Scientist: How does a nanobody grip a surface where aromatic rings lie among charged side chains, beside a strand whose backbone offers hydrogen bonds? That is the problem at this site on 8-oxo-dGTP diphosphatase from Bacillales.

The target sequence is: MQRVTNCILKHQNHILLLQKPSKGWYAMPGGKMEQGENIKESVIREFKEETGLYLMEPKLRGVFTMVKKEQYSLEKEWMMYTFFCDCFEGELLEQSKEGKLKWIPVEEVSNLPTAPSDKFIHQHLLHRQAILYGTFEYGADYQLTDYRFN

The starting nanobody is: EVQLVESGGGVVQPGGSLRLSCAASGFWGRKGVTYWYRQAAGIERELIAAINHKHSPFYVDSVKGRFTISRDNSENTMYLQMNSLRAEDTGLYYCARFFPDEKGSLGDPFPIFSWGQGTLVTVSS

Structure prediction before any mutation:
Amino acid sequence: MQRVTNCILKHQNHILLLQKPSKGWYAMPGGKMEQGENIKESVIREFKEETGLYLMEPKLRGVFTMVKKEQYSLEKEWMMYTFFCDCFEGELLEQSKEGKLKWIPVEEVSNLPTAPSDKFIHQHLLHRQAILYGTFEYGADYQLTDYRFN
Amino acid sequence: EVQLVESGGGVVQPGGSLRLSCAASGFWGRKGVTYWYRQAAGIERELIAAINHKHSPFYVDSVKGRFTISRDNSENTMYLQMNSLRAEDTGLYYCARFFPDEKGSLGDPFPIFSWGQGTLVTVSS
């Protein structure tokens, strides 16, 4: 089972996002969990590798089962653990290998090009402190076809 | 080419009701998640509700209990029933969804997010 961790870092009413070079769409910095790590170790390591910033006491805010249908009735499934943080140390990297790092005003986030599931995740993380449990289902064409929240 | 058209906006008194409609044409209008956004003067659009083709709704706190989203898959139409309207509900209401990227050329697999022209809702006494 693939495991992924990521984080919204909020500072001065902005969040830090990574703009991918292809269609210019935005993602929360993060990546694949390594063997033997817990999810908090993973998100701190991945965030520092991507941004240069060390997250201070990130808080778990989302636990998501991600399902993607593939061609010929095959499916992929992975877990995504999404954190929130408002305190950090270090200096932002001038350039990330994954794309451009940008501070985005909170009020602009819902309009950004993002993965379809991020519309719900950003809404939750920016307005609620509880952990959201969810399942997101994608079709082979990367349309979001279902969501279930608890 | 797929288009989204909102309708049903108007002027209503506080406490009143309106029903907005969103018609979508084309293949992609039937399976994806469809969203309602609203935009008050001078601010960015905000997400308020969503529904999938299995009729599972999502609401933000500011509208939960007052608004009901629904979808007619056979007509490829989405509705937003707005009850107990307040002055702060005034704004342009947009339906939105992800559409296929016909040019798909940049290695980014995700579809393009797009919205209609909006329908104006005014809540005033």

Colleague: The structures and the changes in binding all come from a computational model, not from measurement. Numbering runs sequentially along each chain, without an antibody scheme. Each trial is compared with the best design so far, the parent sequence.

Scientist: What comes of K54M in CDR2 with F110W in CDR3?

Colleague: K54 forms a salt bridge with target D146, while F110 rests against target W25, A115, P116, Y138 and Y142. The pair ranks about level with the parent sequence, which stays. M54 makes no lasting contact, and W110 keeps most of the old ring's neighbors, so the salt bridge appears dispensable here.

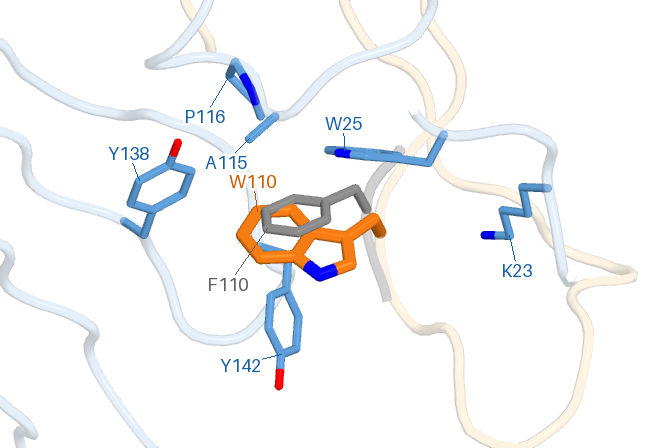
F110W beside target K23, W25, P116 and Y142, with the old side chain gray, the new one orange and target residues blue. These views use one predicted model apiece and draw its polar contacts as dashes; the discussion ignores those that don't recur across predictions.

Scientist: And W28V in CDR1 with F113L in CDR3?

Colleague: W28 touches target D141 and Q143, and F113 touches target K119. The calculation has no real preference, so neither replacement is kept. V28 loses steady contact and L113 only grazes the lysine, suggesting that neither ring is essential.

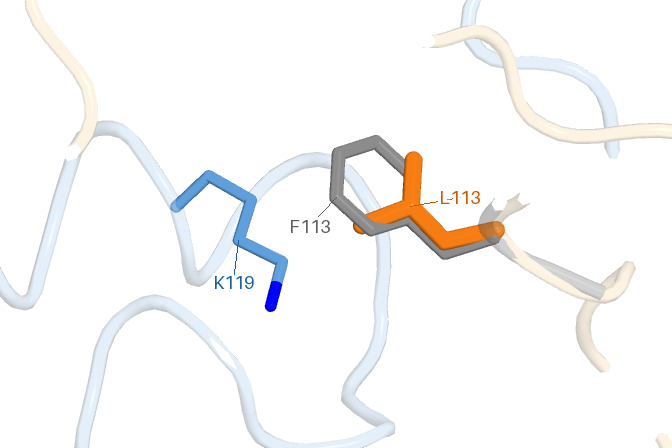
F113L beside target K119.

Scientist: What about D101R and F110I, both in CDR3?

Colleague: D101 pairs with the charge of target K23, which also hydrogen-bonds to the backbone of binder F110. The variant scores about the same and is set aside. R101 hardly reaches that lysine, and I110 contacts only target K23 and W25. The contacts don't explain why these losses cost so little.

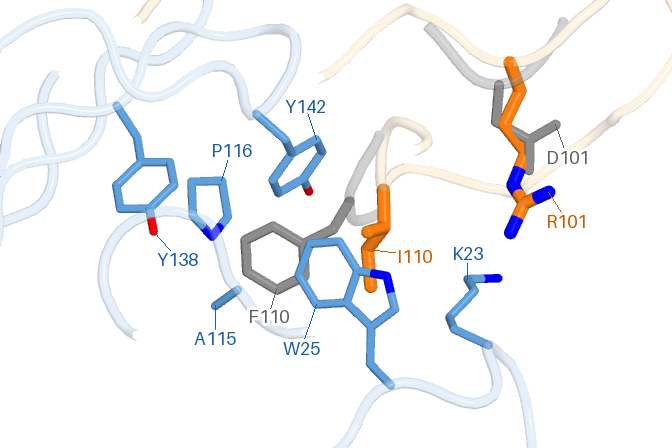
F110I and D101R near target K23, W25, P116 and Y142.

Scientist: How do Y35I in CDR1 and A50V in CDR2 fare?

Colleague: Y35 lies against target K119 and F120. A50 touches the same phenylalanine, and its backbone hydrogen-bonds to target Y147. This is a far poorer predicted binder, and it is dropped. The model finds no reliable placement for it. Losing the ring may leave a gap, or valine may crowd the alanine's space, but the trial cannot separate the two.

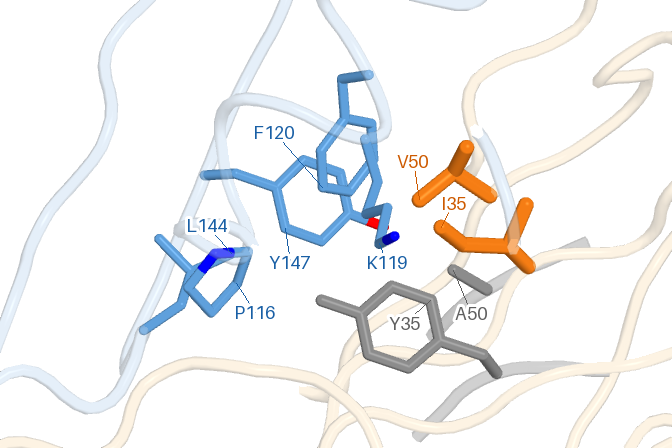
A50V and Y35I near target K119, F120 and Y147.

Scientist: What happens with S56Y in CDR2 and P109N in CDR3?

Colleague: The backbone of S56 hydrogen-bonds to target Y147, and P109 sits against target Y142. The ranking hardly moves, so the parent sequence stands. Y56 adds packing against target Y147 and R148 and a bond to the target's F149 backbone, while N109 bonds to target K23. Packing lost elsewhere may offset these gains.

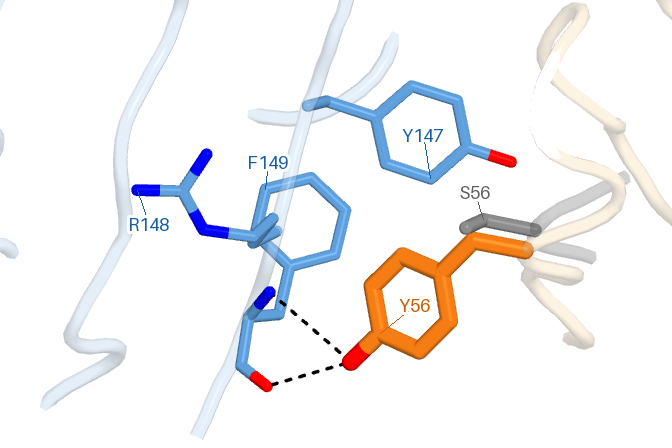
S56Y beside target Y147, R148 and F149.

Scientist: And the CDR3 pair R97E and P111L?

Colleague: R97 has no stable partner on the target, and P111 touches target Y142. By the model, the variant is about as likely to bind, and it is not adopted. E97 also lacks a partner, while L111 extends to target P116 and Q143. Extra contact here brings no evident benefit.

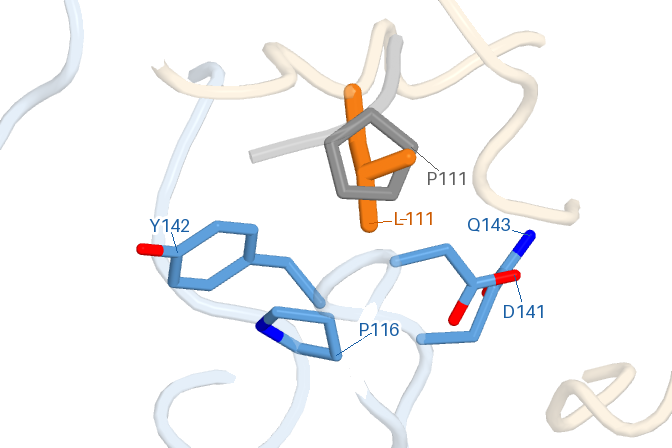
P111L among target P116, D141, Y142 and Q143.

Scientist: What does I51W in CDR2 do alongside P109V?

Colleague: I51 meets target Y147 through a backbone hydrogen bond, and P109 still rests on target Y142. The pair ranks far worse and is discarded. No dependable complex is predicted. Since position 109 accepts asparagine in an earlier trial, I suspect the bulky tryptophan distorts CDR2, though the valine could contribute.

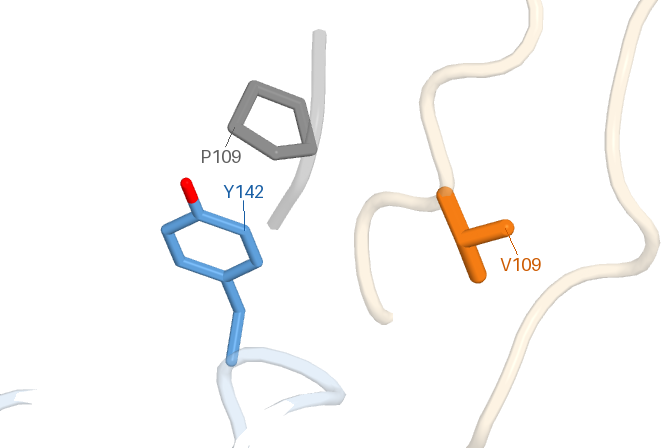
P109V near target Y142, with the variant overlaid on the parent sequence's pose.

Scientist: How about Y35V with R97H?

Colleague: Y35 covers target K119 and F120, whereas R97 holds no steady contact. The calculation strongly disfavors this variant, leaving the parent sequence in place. Its binding geometry is uncertain. Both trials that put a smaller, branched residue at 35 fare badly, which points to a need for the tyrosine, although neither changes it alone.

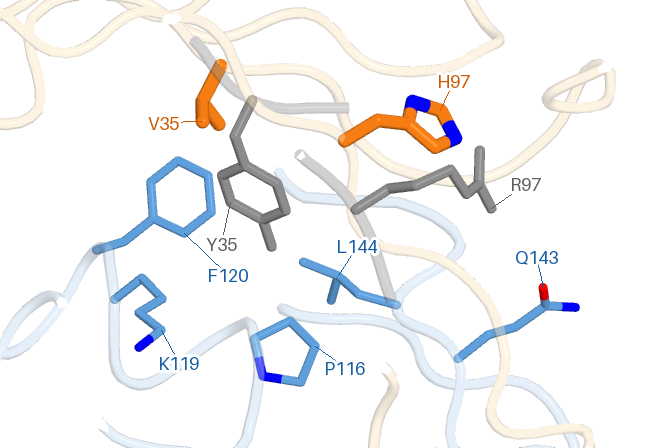
Y35V and R97H near target P116, K119, F120 and Q143.

Scientist: What follows from S56R and F58Y in CDR2?

Colleague: S56 offers just its backbone bond to target Y147, while F58 nestles among target F120, Q123, Y147 and F149. This design ranks better and becomes the parent sequence. R56 keeps the bond, lies along target Y147 and R148, and forms a salt bridge with target D146. Y58 retains the aromatic neighbors. Tyrosine at 56 packs similarly without a gain, so the charge pair is a plausible cause, but Y58 may share the credit.

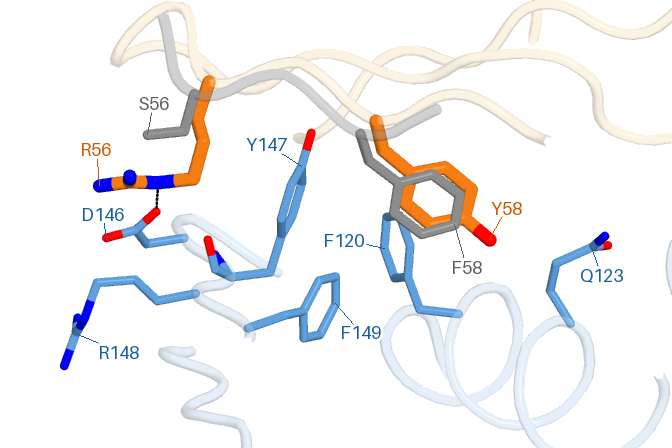
F58Y and S56R against target F120, D146, Y147, R148 and F149.

Scientist: And K31S in CDR1 with P111G?

Colleague: In this parent sequence, K31 touches target T145 and P111 touches target Y142. The variant scores above it, and both replacements carry forward. S31 keeps the threonine contact, and G111 just brushes target W25. Meanwhile, binder P100 settles against target D141, Y142 and Q143. Glycine may let CDR3 rearrange, though its effect is not isolated from the serine's.

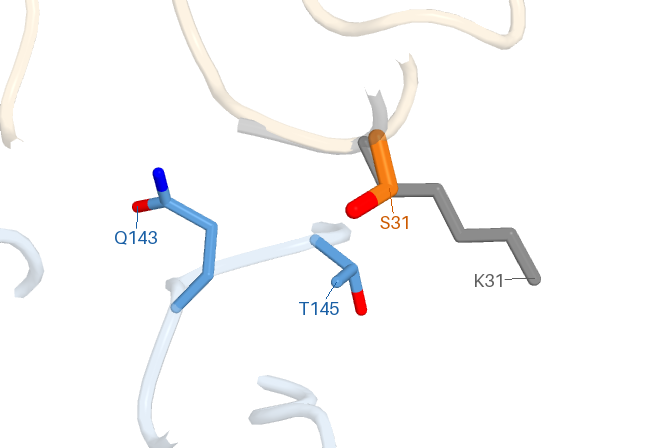
K31S beside target Q143 and T145.

Scientist: Where do S31N and the CDR3 replacement P100L lead?

Colleague: S31 contacts target T145, and P100 lies on the target loop from D141 to Q143. By the model, this pair is much less likely to bind, so it is rejected. N31 keeps its neighbor, while L100 touches target P116 and Y142 and forms a backbone bond with the latter. Binder F98 loses its backbone bond to target Q143. Proline's rigidity may hold CDR3 in a shape that matters more than the new contacts.

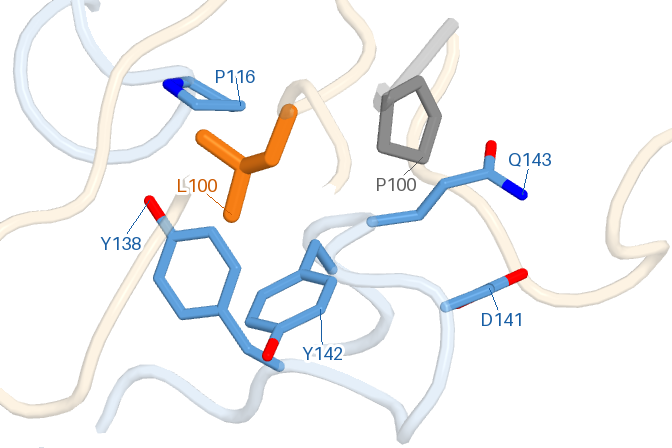
P100L among target P116, D141, Y142 and Q143.

Scientist: What about N52Y and P57F in CDR2?

Colleague: N52 hydrogen-bonds to target D146, and P57 only skims target Y147. The variant scores far below the parent sequence and is not kept. Its position on the target is unresolved. One or both rings may be too large where CDR2 approaches the target strand.

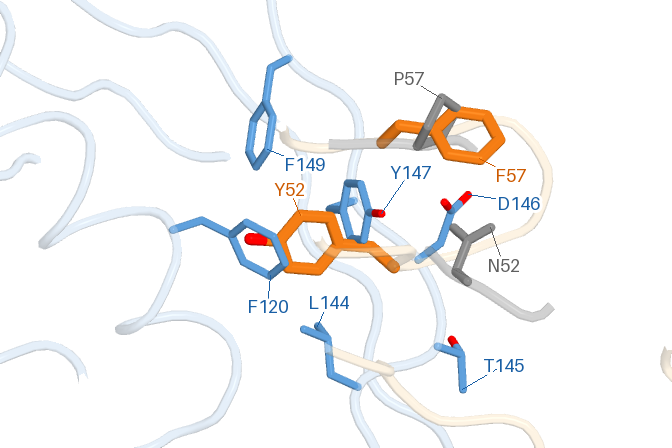
N52Y and P57F near target D146 and Y147, with the variant overlaid on the parent sequence's pose.

Scientist: How does G32A in CDR1 do with N52S?

Colleague: G32 lightly touches target Q143 and L144, and N52 has its bond to target D146. The calculation favors the pair, and both join the parent sequence. A32 remains a glancing contact. S52 keeps the hydrogen bond and fits against target D146 and Y147. Binder V33 gains contact with target F120 and T145, and binder Y35 bonds to the target's P116 backbone, although binder K54 loses its salt bridge. The smaller serine may allow closer seating, and alanine may steady CDR1.

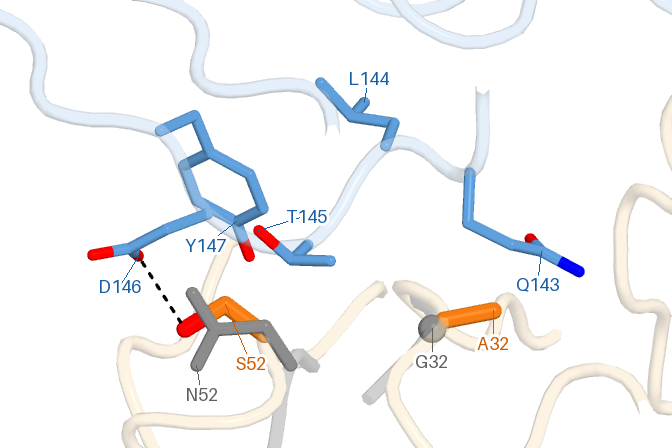
N52S and G32A along target Q143 through Y147.

Scientist: And K54H with G111A?

Colleague: K54 now just rests against target D146, while the backbone of G111 hydrogen-bonds to target W25. The result is a much poorer predicted binder, so the parent sequence holds. H54 still touches the aspartate, but A111 loses contact, the nanobody shifts, and binder F98 lets go of target W25 and Q143. Earlier designs tolerate proline or leucine at 111, so any need for glycine probably belongs to the rearranged loop. The histidine may also matter.

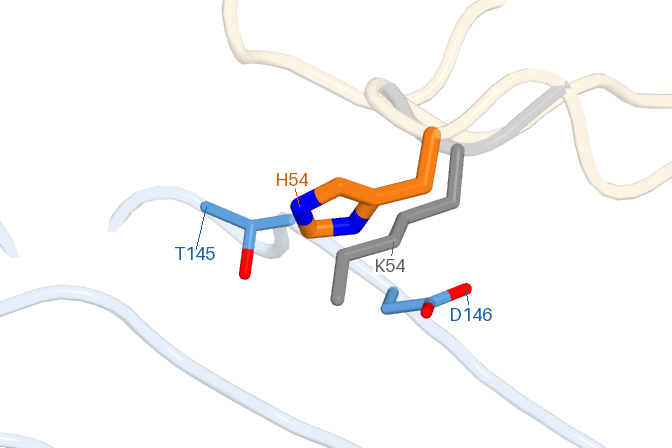
K54H beside target T145 and D146.

Scientist: What do S52W and K54D do?

Colleague: Both old residues touch target D146, and S52 also meets target Y147. This variant ranks far worse and is left behind. The model cannot place it with confidence. Tryptophan probably overfills position 52, as tyrosine may, and the new aspartate could repel target D146.

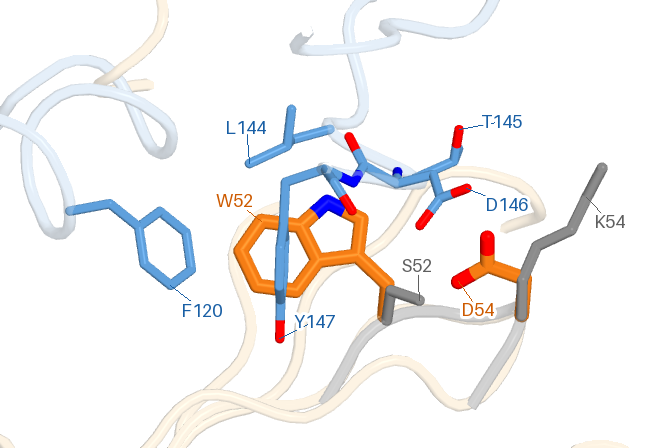
S52W and K54D near target T145, D146 and Y147, with the variant overlaid on the parent sequence's pose.

Scientist: How about P109Q with F110W?

Colleague: P109 and F110 now both lean on target W25, and F110 also touches target K23. The variant scores about level, so nothing carries forward. Q109 adds target A115 and Y138, and W110 adds target S22. This stretch of CDR3 seems to accept varied side chains without rewarding them.

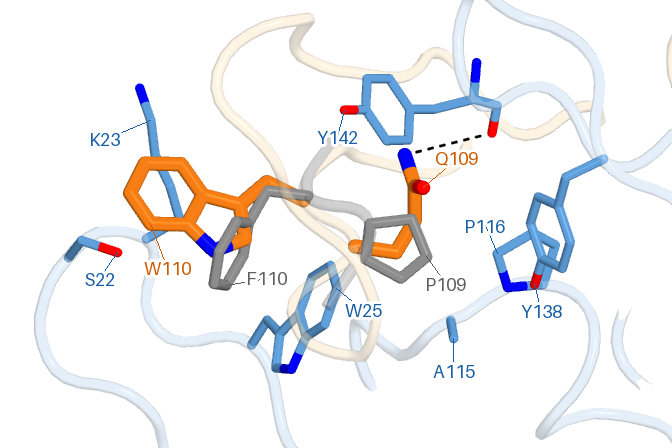
P109Q and F110W around target S22, K23, W25, A115 and Y138.

Scientist: And A50L with G111N?

Colleague: A50 sits against target F120 and bonds through its backbone to target Y147, while G111 bonds to target W25. The pair is heavily disfavored by the calculation and is dropped. No trustworthy arrangement emerges. Leucine may crowd the target's rings, or asparagine may upset CDR3, and either would fit the earlier trials.

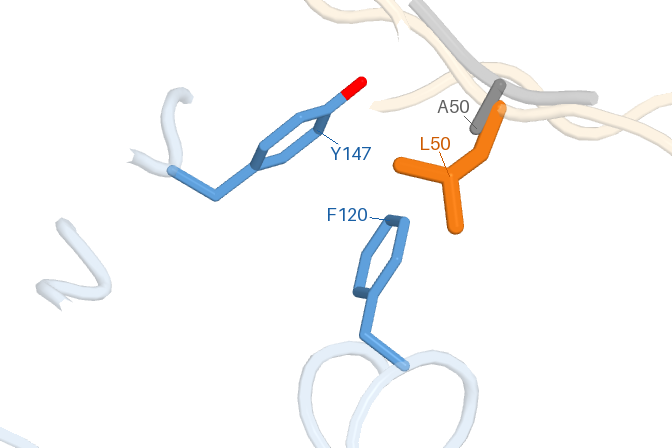
A50L beside target F120 and Y147, with the variant overlaid on the parent sequence's pose.

Scientist: Which design is best overall?

Colleague: The one carrying K31S, G32A, N52S, S56R, F58Y and P111G. It ranks far better than the start, and its interface is predicted with confidence.

Its sequence is: EVQLVESGGGVVQPGGSLRLSCAASGFWGRSAVTYWYRQAAGIERELIAAISHKHRPYYVDSVKGRFTISRDNSENTMYLQMNSLRAEDTGLYYCARFFPDEKGSLGDPFGIFSWGQGTLVTVSS

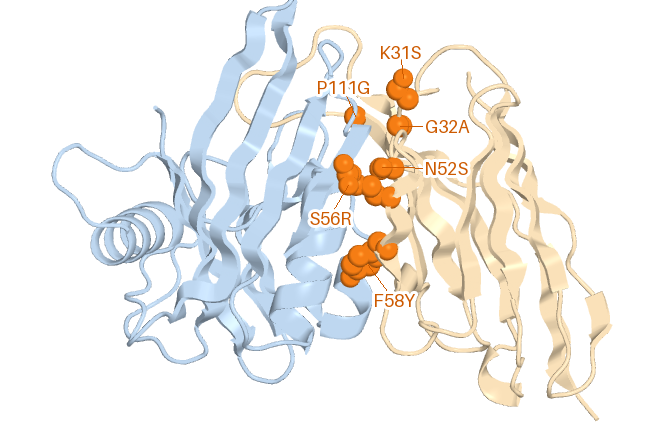
The whole final complex, with the target pale blue, the binder pale orange and side chains that differ from the start as orange spheres.

Scientist: So what does this target want from a binder?

Colleague: The predictions favor a close fit around target F120 and Y147, with aromatic rings at binder 35 and 58, valine at 33 and a small alanine at 50. The backbones of binder V33 and H53 pair with target L144 and T145. Near target D146, the model prefers a small hydrogen-bonding residue at binder 52 and arginine at 56. In the framework, binder Y37 and R45 bond to target S110, and binder D61 pairs with target R128.

In CDR3, the favored combination is proline at 100 and glycine at 111, with binder F98 against target W25 and P116. Binder positions 28, 101, 110 and 113 look more forgiving. The predictions argue against shrinking 35, adding bulk at 50 through 52, placing an acid at 54, or replacing that proline or glycine once the loop has rearranged. Because the replacements come in pairs, each single-position preference remains an inference.